How can a small helical binder grip a surface that mixes aromatic and aliphatic side chains with acidic and basic ones? It has to cover the greasy parts without stranding a charge away from water. The target here is an SRPBCC family protein from an unclassified Pedobacter, and the binder has 76 residues. Every structure and outcome below is a computer prediction, not a laboratory measurement.

Target sequence: MGTNNNMSLEVTREFQVPAEQVYNAWTEFEALKQWWKPLNSELTDLQNELKPQGIVKYTFTRSDNSETYTVGGEYSEVVPGKKLVYSWKWELPEETTTENDYKLDIEFNDQGSGSVLKVKQEGFESEEASKPHYEGWESALDALGSYLGGGNSESGSNAGSQDAEVAGWNEAPEQQKVAE

Starting binder, the first lead: SDAIRARIRELVDRIKRTRAEIKAGSSDVNRLVSELISLARELYRFVRDHGVEGRSEYISLIIFVFFLNVPEKPSQ

Folding the sequences together gives this model.
């Protein structure tokens, strides 16, 4: 019986700008600093060697107490303006070696005068493990859309449905059975 | 044991409630973020110390805390 941690999530978002602009916002320090603010923090350093085996490392600093957090990894594929594949690991004590080895596959595609971004994250042991991360990406991509000046059209209501779906796994008559 | 499962459920529920309060646009977001991080660290230590089965799911939730993009709030 093999244990396979190949469960993945996938988030798709449309933007009203060309894919190259989304790619630049994803990869440039000054853009990331404006839109990517996990934990009400500020991006204070970025290592981003856009090549296979290049290092990608984000350093966030909290505004109220100067604590720092890092996430990142190593690129396995870089197609300028179109695709990034890299490992995605938060620096946590000890557990970083066994249970947070995620992989991101990010695709930037033109669609008419706008674009479609696809974020795929692999490495989950179960669908339940992926659901909070789906919510996290939806939140981050909302911020990216706001930065770019508009990130949706008719598909915004579907994104809201997905947010409700994530919140919905918290409802049920079986709340006593908390996921263990 | 039952006590271990009950404690984990409590921590997970508090994480979810604190997250919901942040999403609703609290005026005290920095305190709520600090509380959320504290809960995540406590859950991590508890899961680590008790050898909890299925702990990868809890580690995933802990990592989610570090994803949380909160609404910007102007300085007072």
């Amino acid at each position: 019986m093999g244990t396979n941690n190949n469960m993945s999530l996938e988030v798709t978002r449309e933007f009203q700008v060309p894919a190259e602009q989304v790619y630049n916002a994803w990869t440039e320090f000054e853009a990331l600093k404006q839109w990517w603010k996990p934990l009400n923090s500020e991006l204070t350093d970025l290592q981003n060697e856009l090549k296979p085996q290049g290092i990608v490392k984000y350093t966030f600093t909290r505004s109220d107490n100067s604590e720092t957090y890092t996430v990142g990894g190593e690129y396995s594929e870089v197609v300028p303006g179109k695709k990034l594949v890299y490992s995605w690991k938060w620096e946590l004590p000890e557990e970083t070696t066994t249970e947070n080895d995620y992989k991101l596959d990010i695709e930037f595609n033109d669609q008419g005068s706008g674009s479609v971004l696809k974020v795929k994250q692999e490495g989950f042991e179960s669908e339940e493990a992926s659901k909070p991360h789906y919510e996290g990406w939806e939140s981050a991509l909302d911020a990216l859309g706001s930065y770019l000046g508009g990130g949706n059209s008719e598909s915004g209501s579907n994104a809201g449905s997905q947010d409700a779906e994530v919140a919905g796994w918290n409802e049920a008559p079986e709340q006593q059975k908390v996921a263990e | 044991s039952d006590a271990i499962r009950a404690r984990i459920r409590e921590l997970v529920d508090r994480i979810k409630r604190t997250r919901a309060e942040i999403k609703a646009g609290s005026s005290d977001v920095n305190r709520l973020v600090s509380e959320l991080i504290s809960l995540a660290r406590e859950l991590y230590r508890f899961v680590r110390d008790h050898g909890v089965e299925g702990r990868s799911e809890y580690i995933s939730l802990i990592i989610f805390v570090f994803f949380l993009n909160v609404p910007e709030k102007p300085s007072q």

## Mutant 1

Binder E35 has no lasting target contact, I59 rests on target E99, and N69 hydrogen-bonds with target K37 and S139. What does E35R+I59Q+N69Q do?

Result: It is predicted to improve binding and becomes the current lead. R35 and Q59 make no lasting contact, while the longer Q69 hydrogen-bonds to the target backbone at W35 and K37 and reaches A140 and A143. That reach plausibly helps, though no mutation is tested alone.

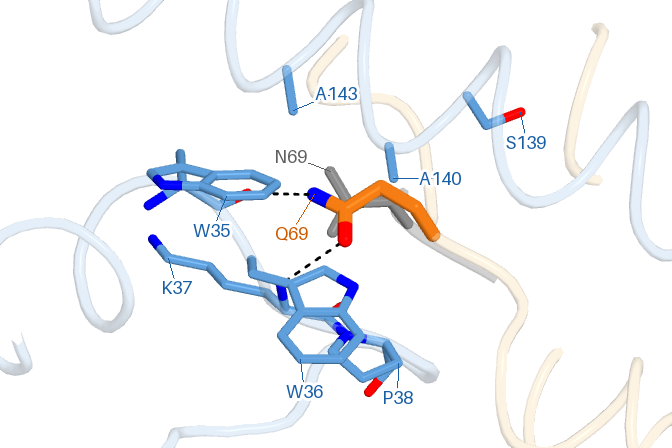
N69Q near target W35, K37, S139, A140 and A143, with the old side chain gray, the new one orange and target residues blue. In every panel, a dashed line is a polar contact in that particular model; some don't hold up in repeat predictions, and the text doesn't count them.

## Mutant 2

Binder K16 is now unengaged, R19 pairs with target E135, and F66 lies against target L39, Y69, W90, L92 and P93. How does K16E+R19K+F66G fare?

Result: It comes out behind in the prediction. E16 is unengaged and K19 keeps the salt bridge, but G66 only grazes the target and the binder moves. Emptying a hydrophobic patch is the likeliest cost.

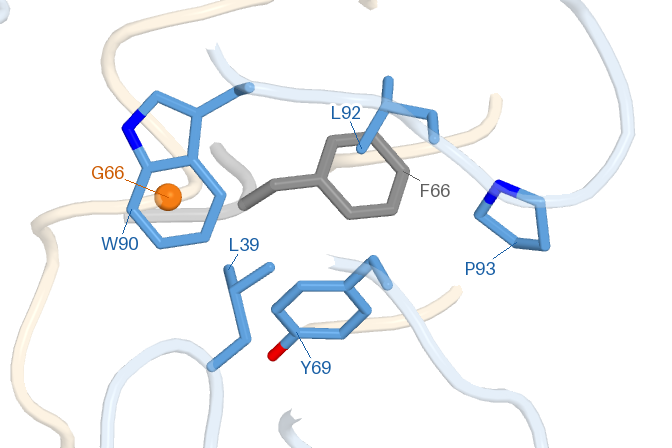
F66G with target L39, Y69, W90, L92 and P93.

## Mutant 3

Binder I37 touches target L39 and R62, and F67 sits among target W36, W90, H133, G136 and W137. With K16 still free, what follows from K16A+I37E+F67L?

Result: The combination is predicted to be harmful. A16 stays free, and E37 pairs with target R62 but approaches the acidic E67. L67 retains only target W90 and G136, and the binder shifts. Repulsion, a poorly filled aromatic pocket or both could be responsible.

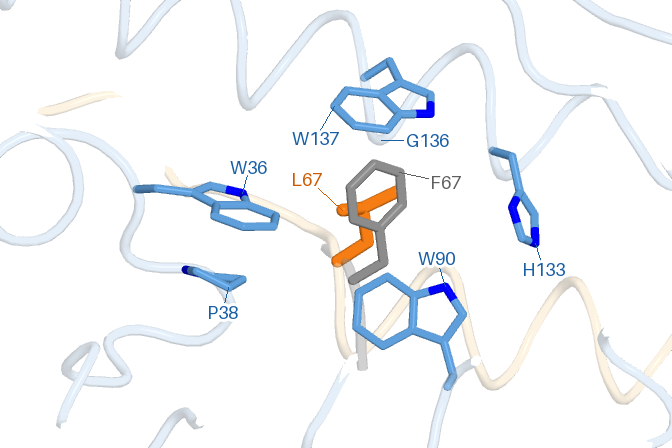
F67L with target W36, W90, H133, G136 and W137.

## Mutant 4

Binder V33 leans on target L39. What difference does the extra carbon of V33I make?

Result: This mutant comes out ahead in the prediction and becomes the current lead. I33 keeps target L39 and adds N40, probably covering more surface while preserving valine's branched, nonpolar character.

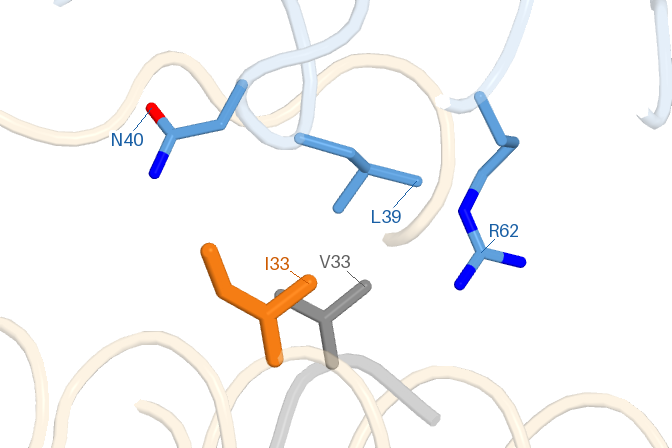
V33I beside target L39, N40 and R62.

## Mutant 5

In the current lead, binder F66 contacts target L39, Y69, L92 and P93, and its backbone hydrogen-bonds to Y69. What happens with F66M?

Result: It is predicted to impair binding severely. M66 holds only target Y69 and L92, the hydrogen bond goes, and the binder repositions. A flexible chain seems a poor substitute for a broad, rigid ring.

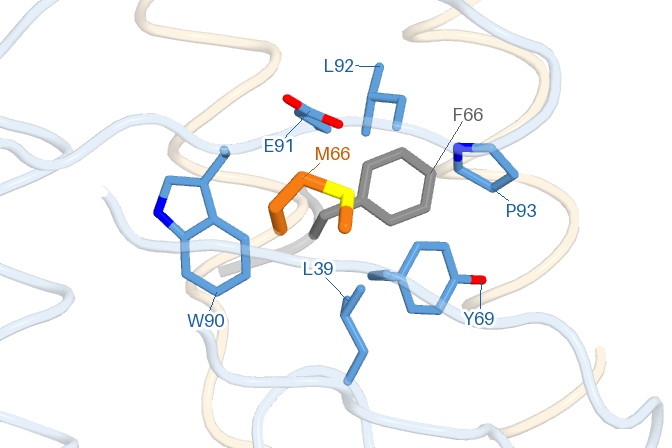
F66M among target L39, Y69, W90, L92 and P93.

## Mutant 6

Binder I37 meets target L39 and R62, S56 hydrogen-bonds to target E125, and F64 covers target P132, E135, G136 and W169. Where does I37E+S56N+F64V land?

Result: It falls far behind in the prediction, with the binder displaced. N56 bonds to the backbone of target E125, and V64 touches target P132 and H133. E37 loses target L39 and again pairs with R62 close to E67. That repulsion is a suspect, but the blame cannot be separated.

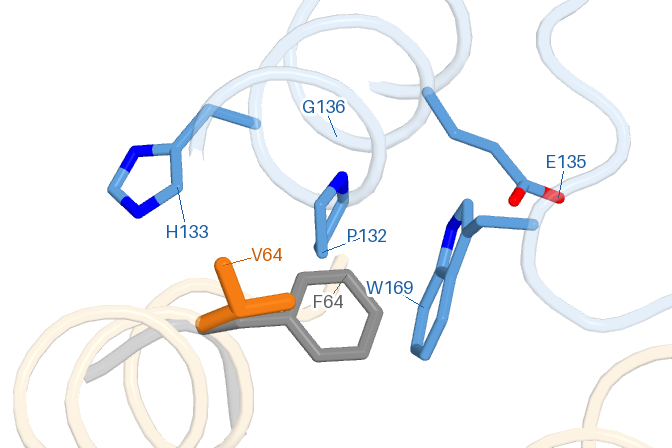
F64V with target P132, H133, E135, G136 and W169.

## Mutant 7

Return to binder F66, lying on target L39, Y69, L92 and P93. How does the branched side chain of F66L compare?

Result: Leucine is predicted to be very harmful. L66 touches target Y69, W90 and L92 but gives up L39 and P93, and the binder moves. Hydrophobicity alone appears insufficient; the ring's shape probably matters.

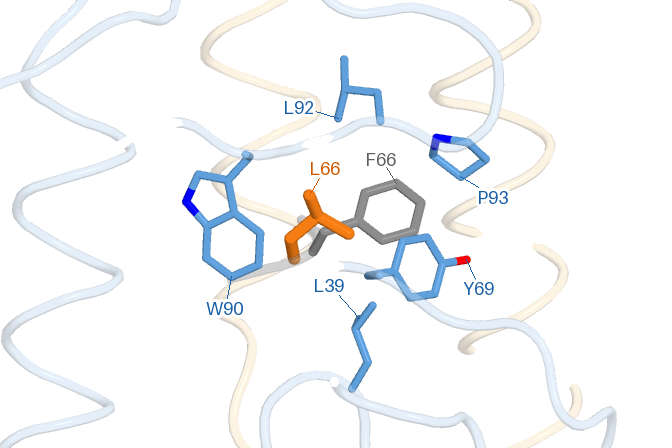
F66L with target L39, Y69, W90, L92 and P93.

## Mutant 8

Binder R5 and V70 only brush target E180 and N40, respectively, while I33 rests on target L39 and N40. What comes of R5H+I33K+V70K?

Result: It is predicted to impair binding greatly. No reliable bound arrangement emerges, so there are no new contacts to read. Placing lysines near the greasy target L39 may be costly, but that is conjecture.

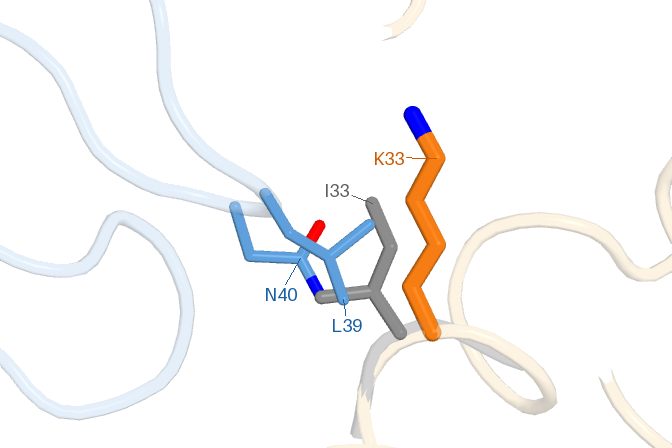
I33K with target L39 and N40.

## Mutant 9

Binder S34 sits just within reach of target R62 and D64. What does the negative charge of S34D bring?

Result: It is predicted to be harmless but no help, and the current lead stays. D34 forms a salt bridge with target R62 while approaching D64, so attraction and repulsion may cancel.

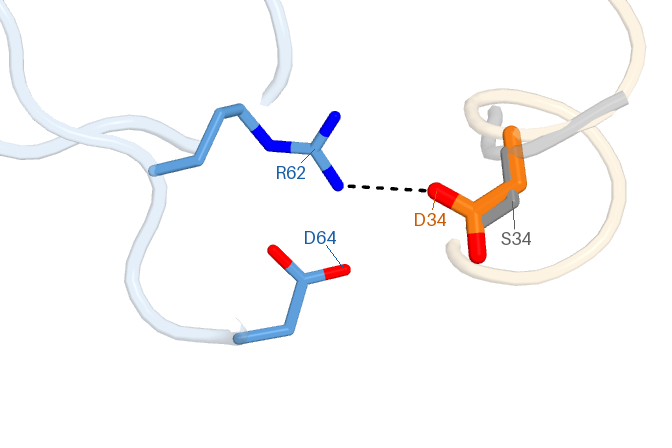
S34D near target R62 and D64.

## Mutant 10

Binder K16 and R19 now both touch target W169, and F66 still spans target L39, Y69, L92 and P93. What about K16E+R19K+F66M?

Result: The prediction puts it far behind. E16 and K19 lose hold of the target, and the binder shifts. M66 reaches target L39, Y69, W90 and L92 but misses P93. Since F66M alone is very harmful, it could account for the loss.

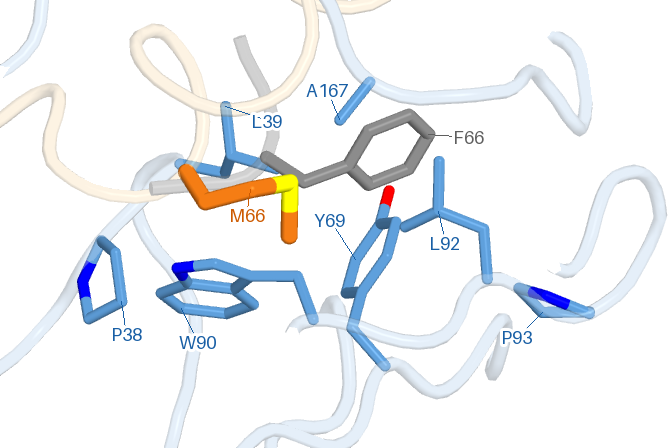
F66M with target P38, L39, Y69, W90, L92 and P93.

## Mutant 11

Binder I63 contacts target W90, N100 and H133, F67 occupies the pocket by target W36 and W137, and V70 skims target N40. How does I63A+F67Y+V70I turn out?

Result: A large loss of binding is predicted, and the binder moves. A63 keeps only target H133, Y67 hydrogen-bonds to target W88 but leaves W36, and I70 still skims N40. Lost bulk at 63 or a crowding hydroxyl at 67 could explain it.

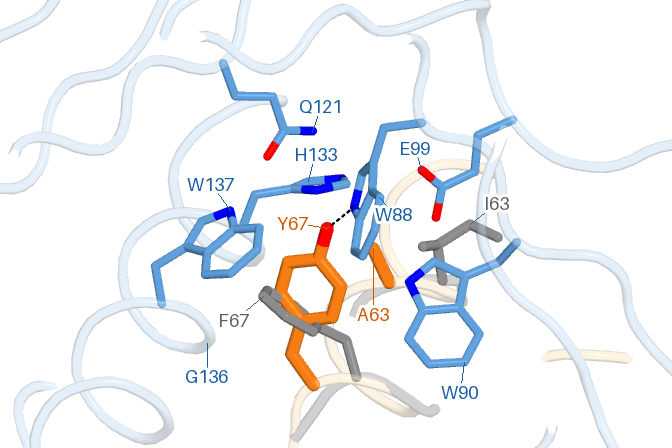
F67Y and I63A with target W88, W90, H133, G136 and W137.

## Mutant 12

Binder K23 pairs with target E135, and R41 pairs with target E67 and E94 while near the positive R62. Binder F64 covers target P132, E135, G136 and W169. What is the effect of K23R+R41K+F64G?

Result: The trio is predicted to be helpful and becomes the current lead. R23 hardly reaches the target. K41 keeps target E67, loses E94, touches P93 and avoids R62, while the G64 backbone hydrogen-bonds to target H133. Reduced repulsion or a closer-fitting helix may contribute, but none of the three can be credited alone.

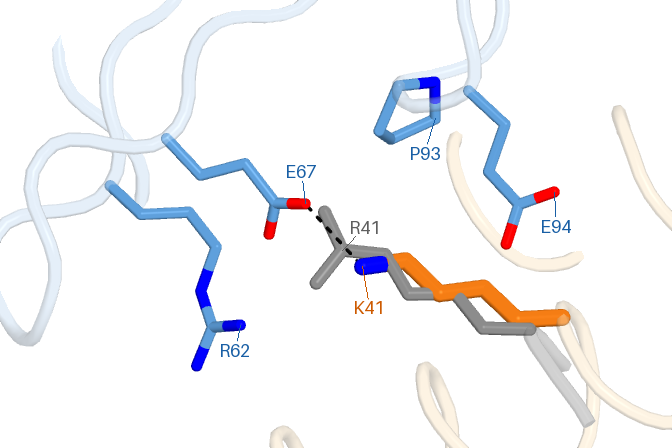
R41K with target R62, E67, P93 and E94.

## Mutant 13

Binder V12 makes glancing contact with target W169. Does the larger side chain of V12Y matter?

Result: Predicted binding is about the same, so the current lead stays. Y12 finds no lasting partner, suggesting that this position lies outside the working interface.

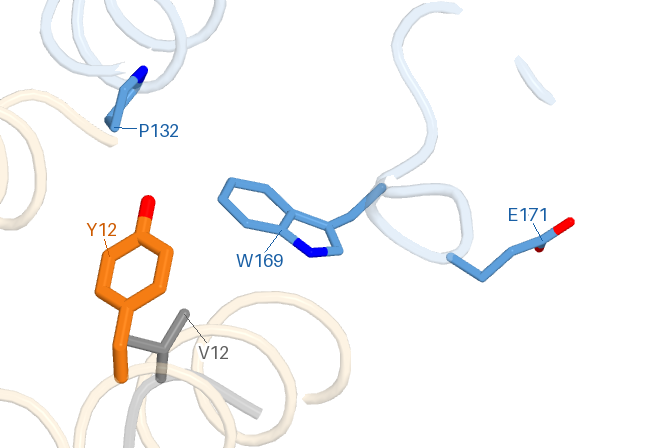
V12Y with target P132, W169 and E171.

## Mutant 14

Binder E21 has no persistent target contact. What happens when E21Q removes its charge?

Result: The prediction is essentially level, and the mutation is not kept. Q21 is equally unengaged, so this charge probably matters little to the target.

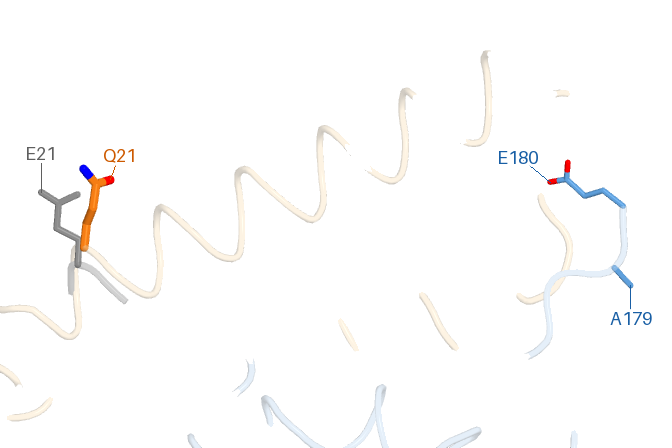
E21Q with target A179 and E180.

## Mutant 15

Binder I37 touches target L39 and R62, S56 hydrogen-bonds to target N100 and E125, and G64 bonds to target H133. How does I37V+S56G+G64A compare?

Result: It is predicted to leave binding about unchanged and is not adopted. V37 keeps only target R62, G56 loses its hydrogen bonds, and A64 trades target H133 for P132. These contacts may be dispensable, or gains and losses may offset.

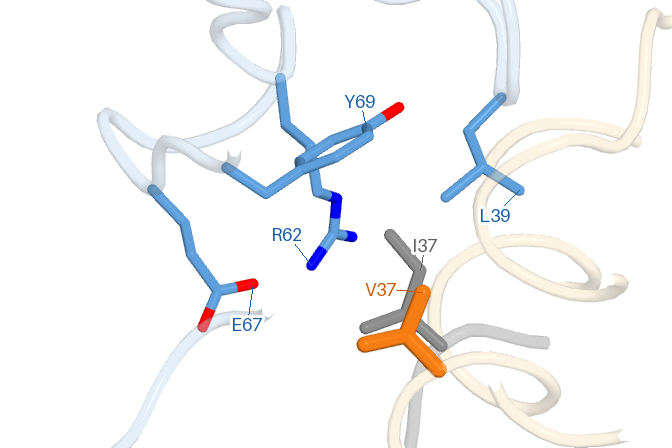
I37V with target L39, R62, E67 and Y69.

## What the target asks for

The best design is mutant 12, carrying V33I+E35R+K23R+R41K+I59Q+F64G+N69Q. It comes out far ahead of the start in the prediction, with a confidently modelled interface.

Final binder: SDAIRARIRELVDRIKRTRAEIRAGSSDVNRLISRLISLAKELYRFVRDHGVEGRSEYQSLIIGVFFLQVPEKPSQ

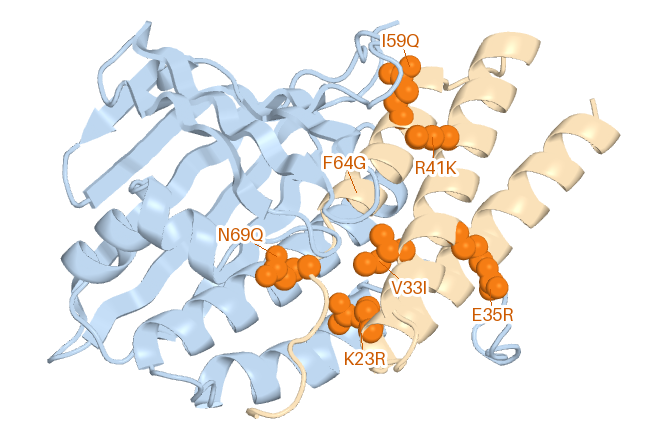
The final complex, with the target pale blue, the binder pale orange and side chains that differ from the start as orange spheres.

The predictions most clearly favor phenylalanine at binder 66, against target Y69, L92 and P93, and isoleucine at binder 33, against target L39 and N40. On evidence from combined mutations, they also favor binder F67 in the tryptophan-lined pocket, a bulky aliphatic I63 by target W90 and H133, and Q69 reaching the target backbone. Binder 64 can be as small as glycine or alanine.

At the charged rim, the favored design pairs binder K41 with target E67 and keeps binder 37 nonpolar. The predictions argue against replacing F66 with methionine or leucine and, less directly, against glutamate at 37 or lysines at 33 and 70. A new salt bridge offers no predicted gain here when it also brings like charges together.